The starting design was a helical minibinder of 73 residues, set against a LuxR C-terminal-related transcriptional regulator from Pseudomonadota, possibly a single domain of that protein. Every structure and outcome here was computed, and none was measured.

Target: LKGRQLGADDYVTKPIDFDVLGTIIAARLAHVARTDVWVRDVQLNDREVETLTWVARGKTSVEIAQILALSKRTVDFHIDNAREKLGVSTRTEAAIKAVTGRLIDP

Starting binder: SPISFYQAMRFFVYVLNYLEEQRHSDPESVISTLRSIIRILEELIEENKDDEDIVEMLEIFKRFLEEIIKLLQ

Structure prediction before any mutation:
């Protein structure tokens, strides 16, 4: 029902290249968020992807540790590495940037 | 009413998929829709202002959509 409140029924046609837009937006967000890394050049390993996917689902590090059978320290290590690779300050920023870049699918 | 972190994230994923589906749409129509979504995000931010993680996420979504609008203009 959100679509009806948003005026979604008024769509018309014009190409939008989201791959190009994503690159441009990443560059502009780097200016605002002091992030110089383009998301499409970022490589997350399997544990970082797995961990950050659960962050995107709203899980705490303790909960993720239980889900993945890891220690909280190990979970936090993966989140910290993902944040560094993505060039962001918080785990929420990391999750959002990873979703925007299609690095995770929550 | 309050929104969960995951519900807000799913909403954003829905918006991203919608934007991809509208890549051939008229920019003015997309801009109008994005402005409506931003108004909803502003309402959600106010409704959830006591949850720092929710507010942070919603403000990031809002900024992302504002940048898309700038690129479409």
């Amino acid at each position: 029902l959100k679509g009806r409140q948003l005026g979604a029924d008024d769509y018309v046609t014009k190409p939008i290249d989201f791959d190009v837009l994503g690159t441009i937006i990443a560059a502009r967000l780097a200016h605002v968020a002091r992030t110089d890394v383009w998301v499409r050049d970022v490589q997350l390993n399997d544990r970082e992807v797995e961990t950050l996917t659960w962050v995107a689902r709203g899980k705490t590090s303790v909960e993720i540790a239980q889900i993945l059978a890891l220690s909280k320290r190990t979970v936090d290590f993966h989140i910290d590495n993902a944040r560094e690779k993505l060039g962001v300050s918080t785990r929420t920023e990391a999750a959002i940037k990873a979703v925007t870049g299609r690095l995770i699918d929550p | 009413s309050p929104i969960s972190f995951y519900q807000a994230m799913r909403f954003f994923v829905y918006v991203l998929n919608y934007l991809e589906e509208q890549r051939h749409s008229d920019p003015e129509s997309v801009i109008s829709t994005l402005r409506s979504i931003i108004r909803i995000l502003e309402e959600l931010i106010e409704e959830n202002k006591d949850d720092e993680d929710i507010v942070e996420m919603l403000e990031i979504f809002k900024r992302f959509l504002e940048e898309i609008i700038k690129l479409l203009q």

The binder met the target with its first and third helices. From helix 1, Phe5, Tyr6 and Met9 covered target residues Ala56 to Gly58, while Phe12, Val13 and Leu16 lay against target Ile96, Pro106 and Val99, respectively. Binder Arg10 hydrogen-bonded to the backbone of that proline, and binder Asn17 and Glu20 engaged target Arg102. From helix 3, Glu56 hydrogen-bonded to target Thr90 and Thr92, Met57 and Ile60 rested on target Ile96, and Phe64 touched target Thr100.

All swaps were made in the binder, and each variant was compared with the parent, the best design up to then.

## Trial 1

Leu19Ala + Ile60Glu was predicted to bind far worse, and the model could not place it reliably. Leu19 had no steady partner on the target, but Ile60 had leaned on target Glu93 and Ile96. A carboxylate beside an acid and a hydrophobic side chain was plausibly a poor fit, although shrinking Leu19 may also have mattered.

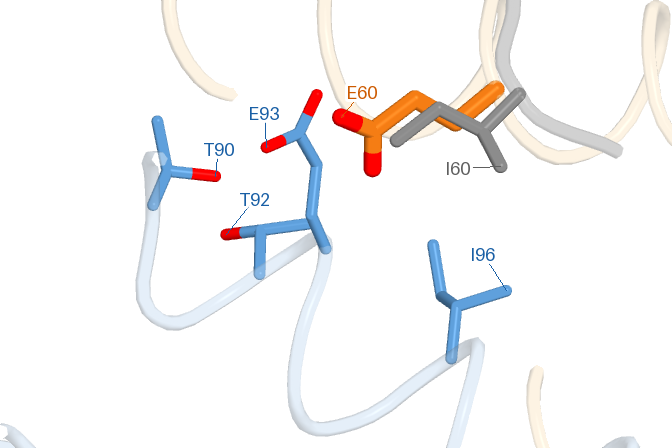
Ile60Glu on the parent's pose near target Thr90, Thr92, Glu93 and Ile96, with the old side chain gray, the new one orange and target residues blue. Here and below, any dashes link polar atoms that lie close in one sampled model; some don't hold up in repeat predictions, and the text doesn't count them.

## Trial 2

With Leu19Tyr + Glu20Trp, predicted affinity fell sharply. No dependable pose emerged. Tryptophan could not reproduce the salt bridge from Glu20 to target Arg102, and two bulky rings side by side may have been hard to accommodate.

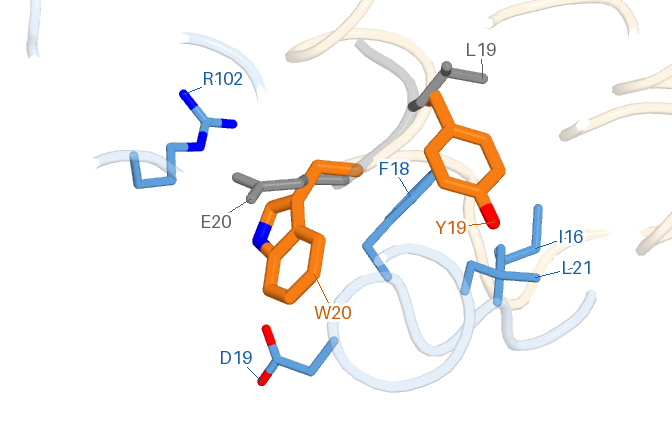
Leu19Tyr + Glu20Trp on the parent's pose, with target Ile16, Phe18, Asp19, Leu21 and Arg102.

## Trial 3

Glu20Lys + Ile37Leu left computed binding about level, so the parent stayed. Lysine put a positive charge beside target Arg102, and binder Asn17 lost its hydrogen bond there as the pose shifted. Position 37 remained off the interface, while binder Met57 gained target Thr92. Tolerance of this charge reversal suggested that the Glu20 salt bridge was dispensable.

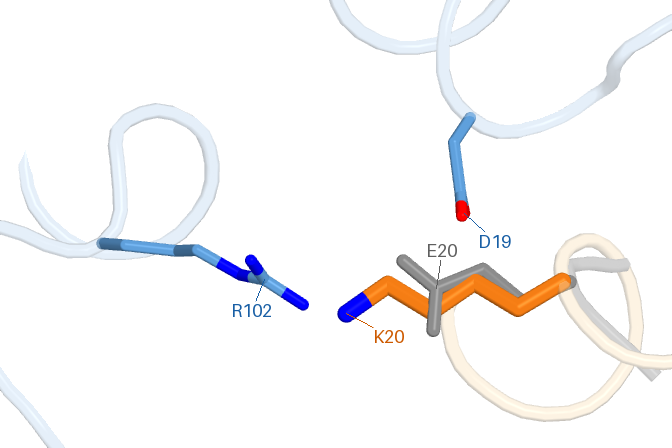
Glu20Lys near target Asp19 and Arg102, with the parent laid onto the new pose.

## Trial 4

Computed binding went down with Ser36Pro + Glu56Thr. Glu56 had hydrogen-bonded to target Thr90 and Thr92, whereas the shorter threonine held neither, a likely cost. Position 36 made no lasting target contact, but proline could also have disturbed helix 2.

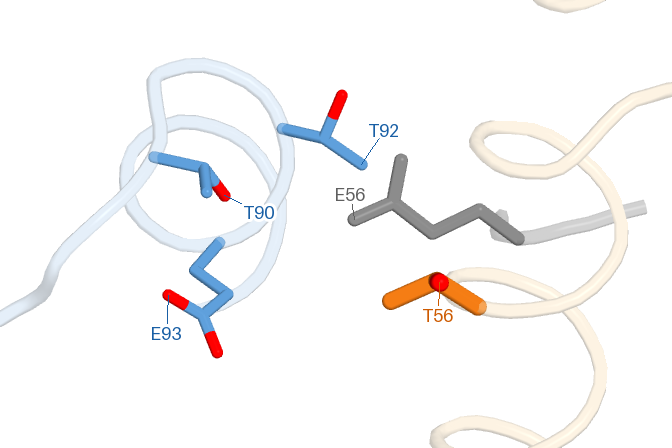
Glu56Thr with target Thr90, Thr92 and Glu93.

## Trial 5

Phe64Arg + Leu72Ala was predicted to impair binding. The variant's position on the target was uncertain. A flexible, charged side chain replaced the ring that had touched target Thr100, perhaps a poor substitute for its flat surface. Leu72 had no regular target contact in this parent, though its loss could have loosened the binder's own packing.

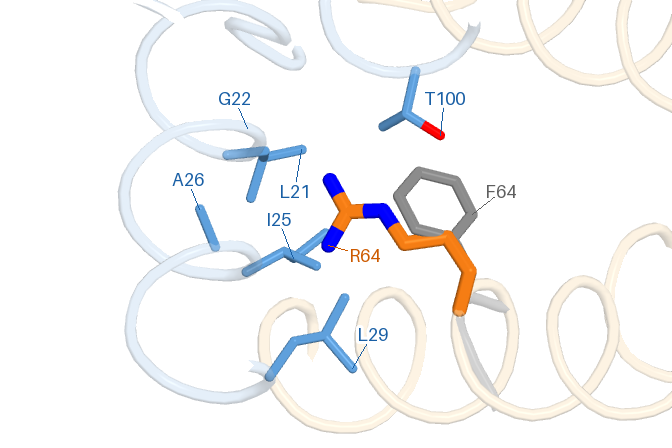
Phe64Arg on the parent's pose, with target Leu21, Ile25, Leu29 and Thr100 among the residues drawn.

## Trial 6

Predicted affinity dropped steeply for Leu19Trp + Thr33Leu. Neither original residue had consistently touched the target, so lost contacts did not explain why no convincing pose was found. Alanine, tyrosine and tryptophan at position 19 had now all accompanied large losses, hinting that leucine supported the fold, though each came with a second swap.

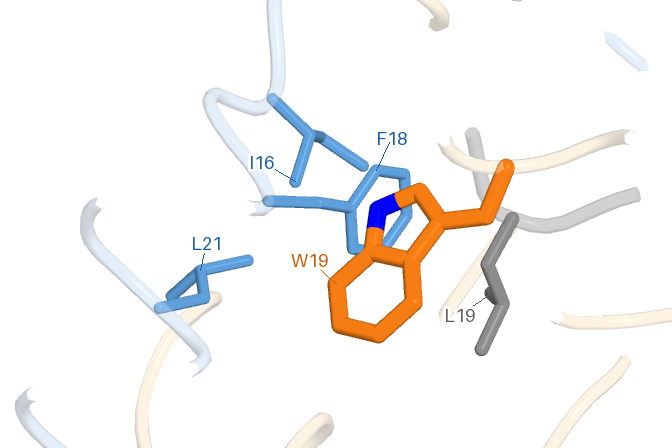
Leu19Trp on the parent's pose near target Ile16, Phe18 and Leu21.

## Trial 7

Phe64Tyr + Leu71Ala was predicted to bind far more tightly, and it became the parent. Where phenylalanine had touched only target Thr100, tyrosine also lay against target Glu93, Ile96 and Lys97 and hydrogen-bonded to Glu93. In the shifted pose, binder Arg63 formed a salt bridge with that glutamate, and binder Glu56 no longer sat close to its like charge.

Position 71 stayed clear of the target. Tyrosine was thus the likelier contributor, keeping an aromatic face while adding a hydroxyl for the acid, but this trial did not separate the swaps.

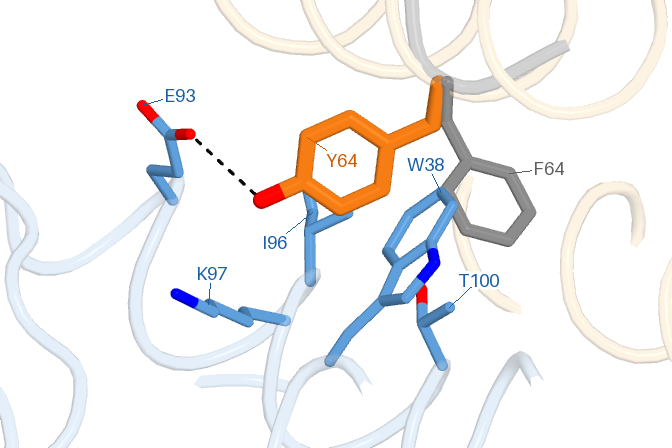
Phe64Tyr with target Trp38, Glu93, Ile96, Lys97 and Thr100, the parent laid onto the new pose.

## Trial 8

Met57Ala + Glu67Ser sent computed binding far down. Methionine had spanned target Thr92 and Ile96, but alanine reached only Ile96. Position 67 had no stable target contact either way. The pose moved and binder Arg63 lost target Glu93, so the smaller side chain at 57 may have unsettled its neighbors, though Ser67 could share the blame.

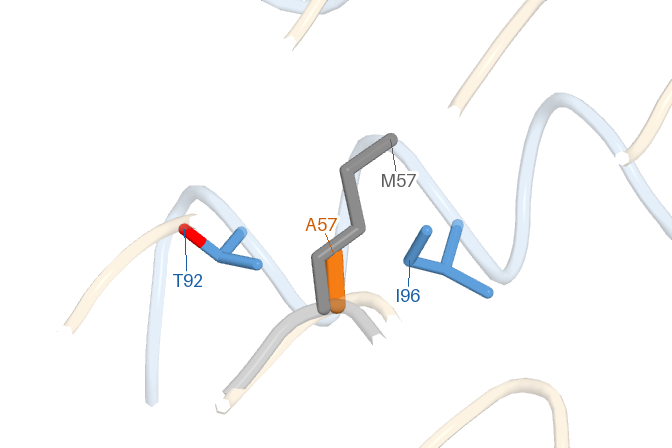
Met57Ala with target Thr92 and Ile96, the parent laid onto the new pose.

## Trial 9

For Glu67Ser + Ile68Val, predicted affinity fell a long way. Ile68 had rested against target Trp38, which the smaller valine only grazed and Ser67 now contacted. Both the Arg63 salt bridge and the Tyr64 hydrogen bond to target Glu93 disappeared. Serine and valine favor helices less than the residues they replaced, so a less stable helix 3 was one possible cause.

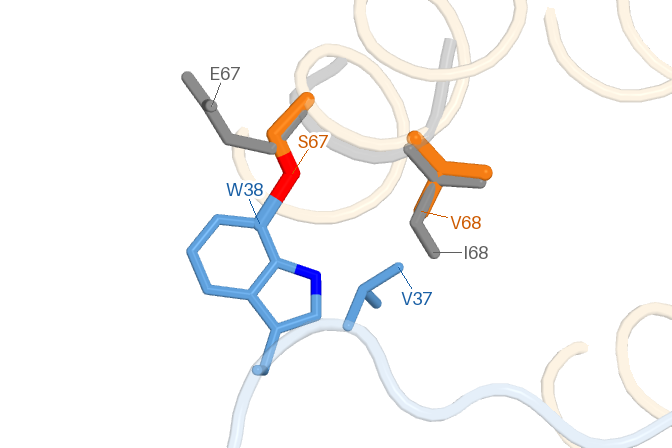
Glu67Ser + Ile68Val with target Val37 and Trp38, the parent laid onto the new pose.

## Trial 10

Leu16His + Ser25Leu was predicted to bind much more weakly, with no trustworthy pose. Leu16 had nestled against target Val99 and Thr100, a spot that probably suited an aliphatic side chain better than a polar ring. Ser25 sat in a binder loop without a steady target partner, and its share was unclear.

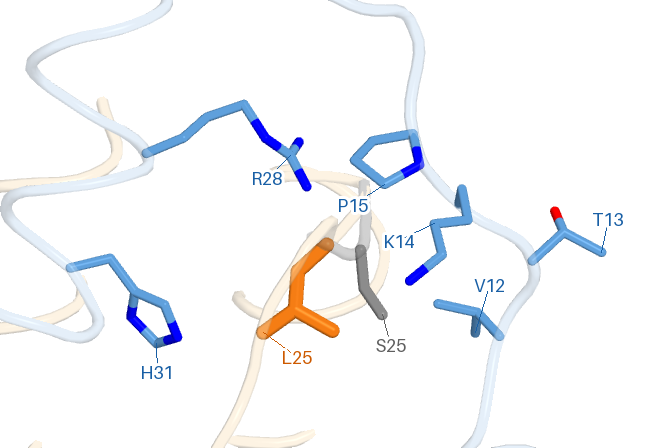
Ser25Leu on the parent's pose, with target Lys14, Pro15, Arg28 and His31 among the residues drawn.

## Trial 11

Predicted affinity rose with Glu28Ser + Ile40Tyr, which was carried forward as the new parent. Both positions lay in helix 2, and neither made persistent target contact before or after. The pose shifted, but the contacts did not explain the gain.

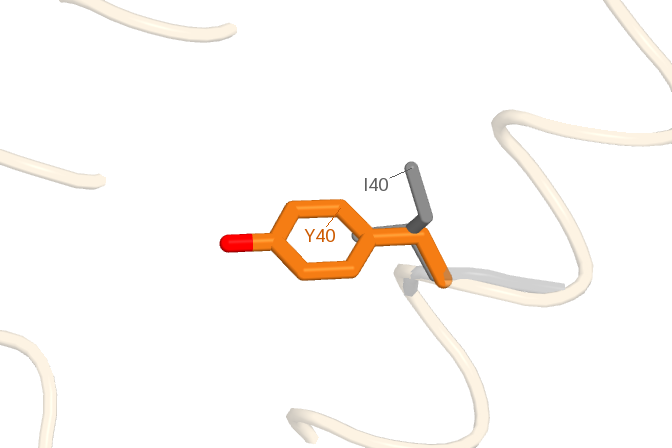
Ile40Tyr, with the parent laid onto the new pose and no target residue near enough to draw.

## Trial 12

Gln22Glu + Leu72Val was predicted to bind worse. In this parent, Leu72 met target Leu29 near the end of helix 3. Valine merely brushed target Arg28 in a different pose, while position 22 stayed out of contact. Losing a hydrophobic pairing between leucines may have contributed.

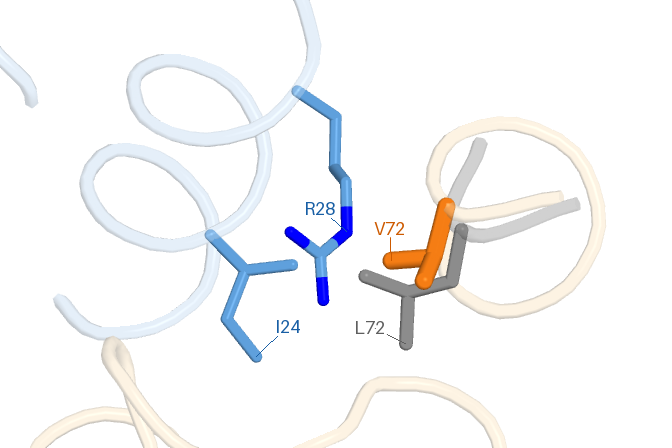
Leu72Val with target Ile24 and Arg28, the parent laid onto the new pose.

## Trial 13

Computed binding went down heavily with Tyr18Arg + Phe61Tyr. Arg18 reached target Ala26 and Leu29, where Tyr18 had made no steady contact, and position 61 still touched target Ile96. However, binder Glu56 lost its packing against target Thr90 and its hydrogen bond to Thr92. A hydroxyl may have been unwelcome beside Ile96, or the arginine may have pulled the binder out of position.

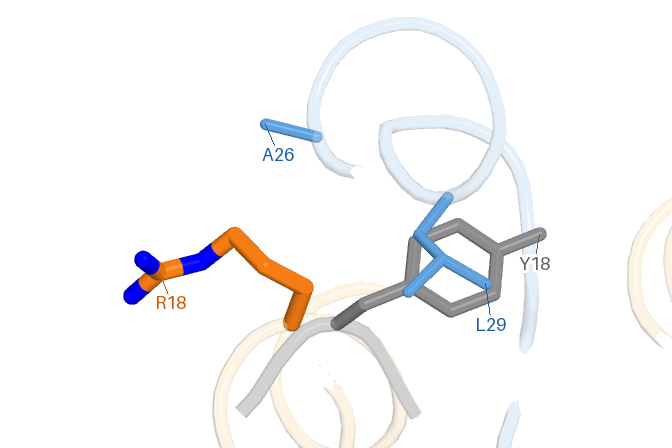
Tyr18Arg with target Ala26 and Leu29, the parent laid onto the new pose.

## Trial 14

Ser4Asn + Tyr64Phe was predicted to impair binding severely. Position 4 remained away from the target. Without its hydroxyl, the ring at 64 lost the hydrogen bond to target Glu93 and moved from target Ile96 to Val37 and Thr100. Binder Arg63 also lost its salt bridge, suggesting that the tyrosine helped hold this region in place.

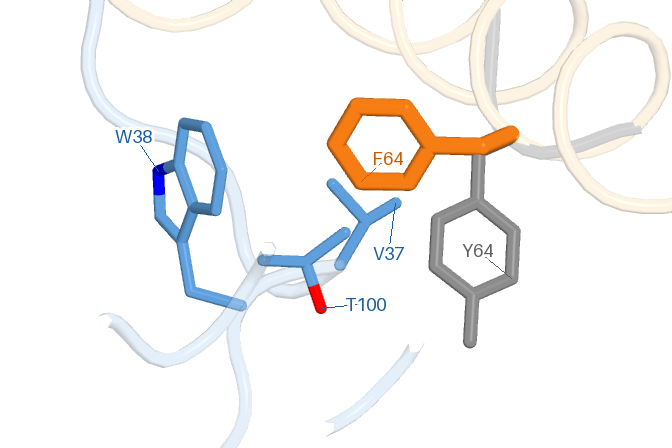
Tyr64Phe with target Val37, Trp38 and Thr100, the parent laid onto the new pose.

## Trial 15

Predicted affinity fell for Glu56Pro + Leu72Met. Proline gave up the hydrogen bonds to target Thr90 and Thr92 and may have strained helix 3. Met72 met target Val32 instead of Leu29, and binder Met57 left target Ile96. A new contact between binder Tyr64 and target Lys97 apparently did not compensate.

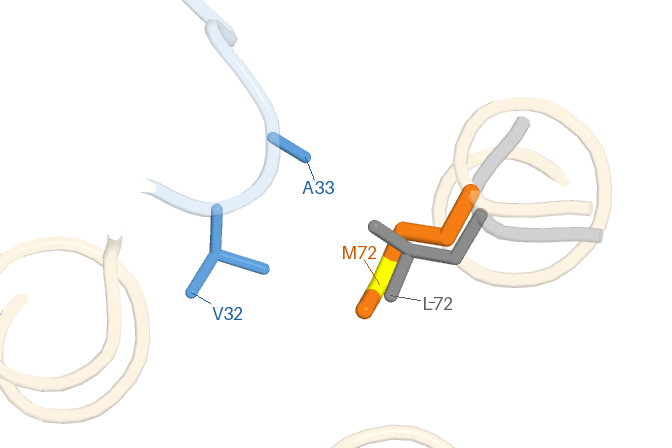
Leu72Met with target Val32 and Ala33, the parent laid onto the new pose.

## Trial 16

Leu16Phe + Tyr64Gly was predicted to bind far worse and could not be placed with confidence. Glycine removed both the ring against target Ile96 and the hydroxyl bonded to target Glu93. Phenylalanine, like histidine earlier, may have fitted poorly where leucine had met target Val99 and Thr100, but the loss of tyrosine alone might have sufficed.

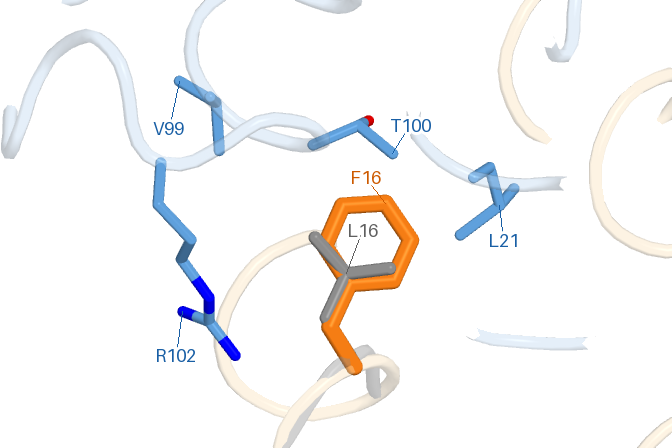
Leu16Phe on the parent's pose near target Leu21, Val99, Thr100 and Arg102.

## Trial 17

With Glu56Arg + Leu72Gly, computed binding went down sharply, and the pose was unresolved. Arginine could not accept hydrogen bonds from target Thr90 and Thr92 as glutamate could, and glycine had no side chain to offer target Leu29. Either change could have been costly.

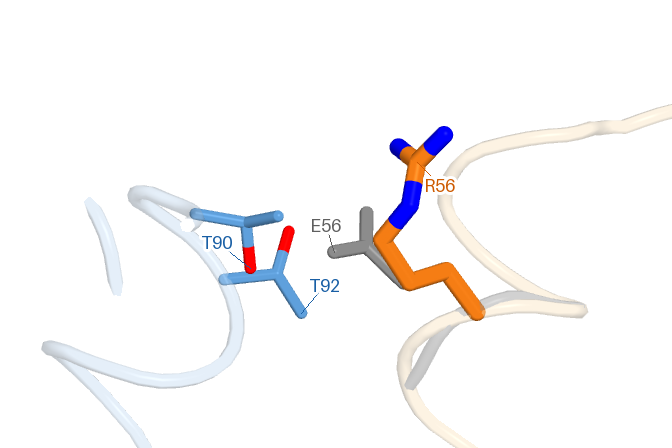
Glu56Arg on the parent's pose near target Thr90 and Thr92.

## Trial 18

Asn17Asp + Tyr64Phe was predicted to bind much more weakly. Asp17 turned a hydrogen bond with target Arg102 into a salt bridge, but Phe64 retreated to target Thr100. Target Glu93 lost its bonds to binder positions 63 and 64 and again sat near binder Glu56. This second large loss with Tyr64Phe, alongside a different swap, strengthened the inference that the hydroxyl mattered.

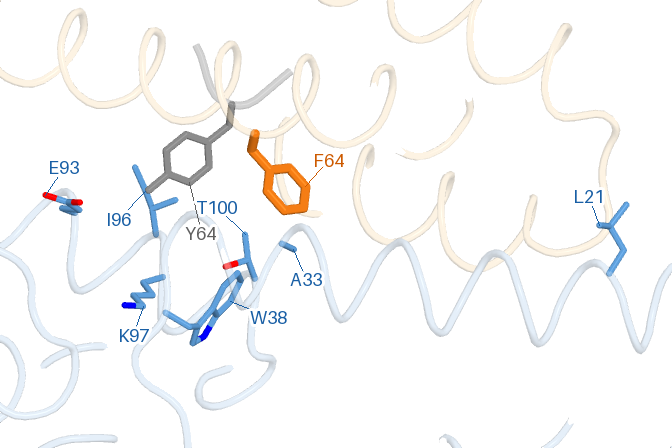
Tyr64Phe with target Trp38, Glu93, Ile96, Lys97 and Thr100 among the residues drawn.

## Trial 19

Predicted affinity hardly changed with Phe61Leu + Glu67Leu, and the parent was kept. Leu61 preserved the contact with target Ile96, suggesting that a nonpolar side chain could serve without being aromatic. Leu67 gained target Trp38, while binder Met57 slipped off target Ile96. Unlike the Ser67 variants, this one placed a good helix former at 67, which may have helped it hold level.

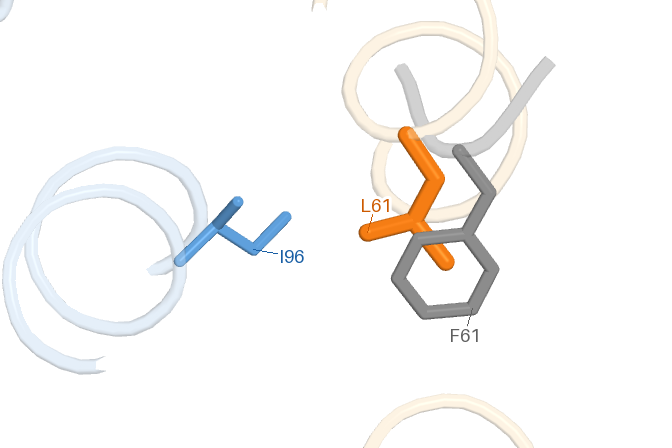
Phe61Leu with target Ile96.

## What this target wants

The best design came from trial 11 and carried Glu28Ser + Ile40Tyr + Phe64Tyr + Leu71Ala. It was predicted to bind far better than the starting design, with a confidently modelled interface.

Final binder: SPISFYQAMRFFVYVLNYLEEQRHSDPSSVISTLRSIIRYLEELIEENKDDEDIVEMLEIFKRYLEEIIKALQ

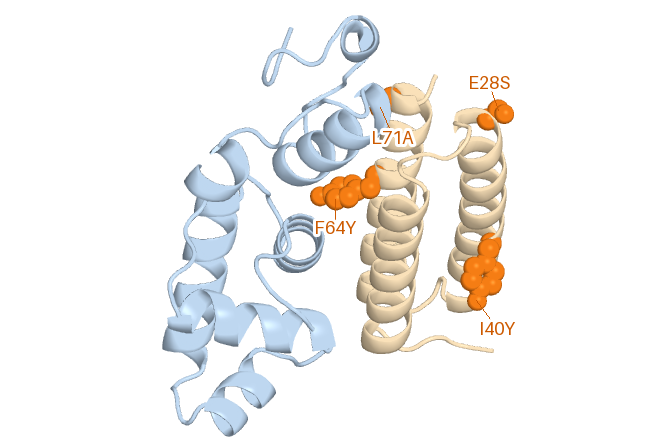
The final complex, with the target pale blue, the binder pale orange and side chains that differ from the start as orange spheres.

The predictions favored a hydrophobic cover over target Ile96, supplied by binder Met9, Phe12, Met57, Ile60, Phe61 and Tyr64. Around it, binder Phe5 and Tyr6 covered target Ala56 to Gly58, although neither was varied. Leucine was preferred at binder position 16, against target Val99 and Thr100, and at 72, against target Leu29. Position 61 accepted leucine in place of phenylalanine.

The best-supported polar feature was tyrosine at binder position 64, bonded to target Glu93 alongside binder Arg63. The predictions also favored glutamate at binder position 56, facing target Thr90 and Thr92. Salt bridges to target Arg102 appeared less important.

Designs were predicted to bind worse when they lost the tyrosine hydroxyl, replaced Glu56, Leu19 or Leu72, put a charge at 60 or a ring at 16, shortened Met57, or placed serine at 67. Because every swap came paired with another, these are best treated as patterns to avoid rather than isolated effects.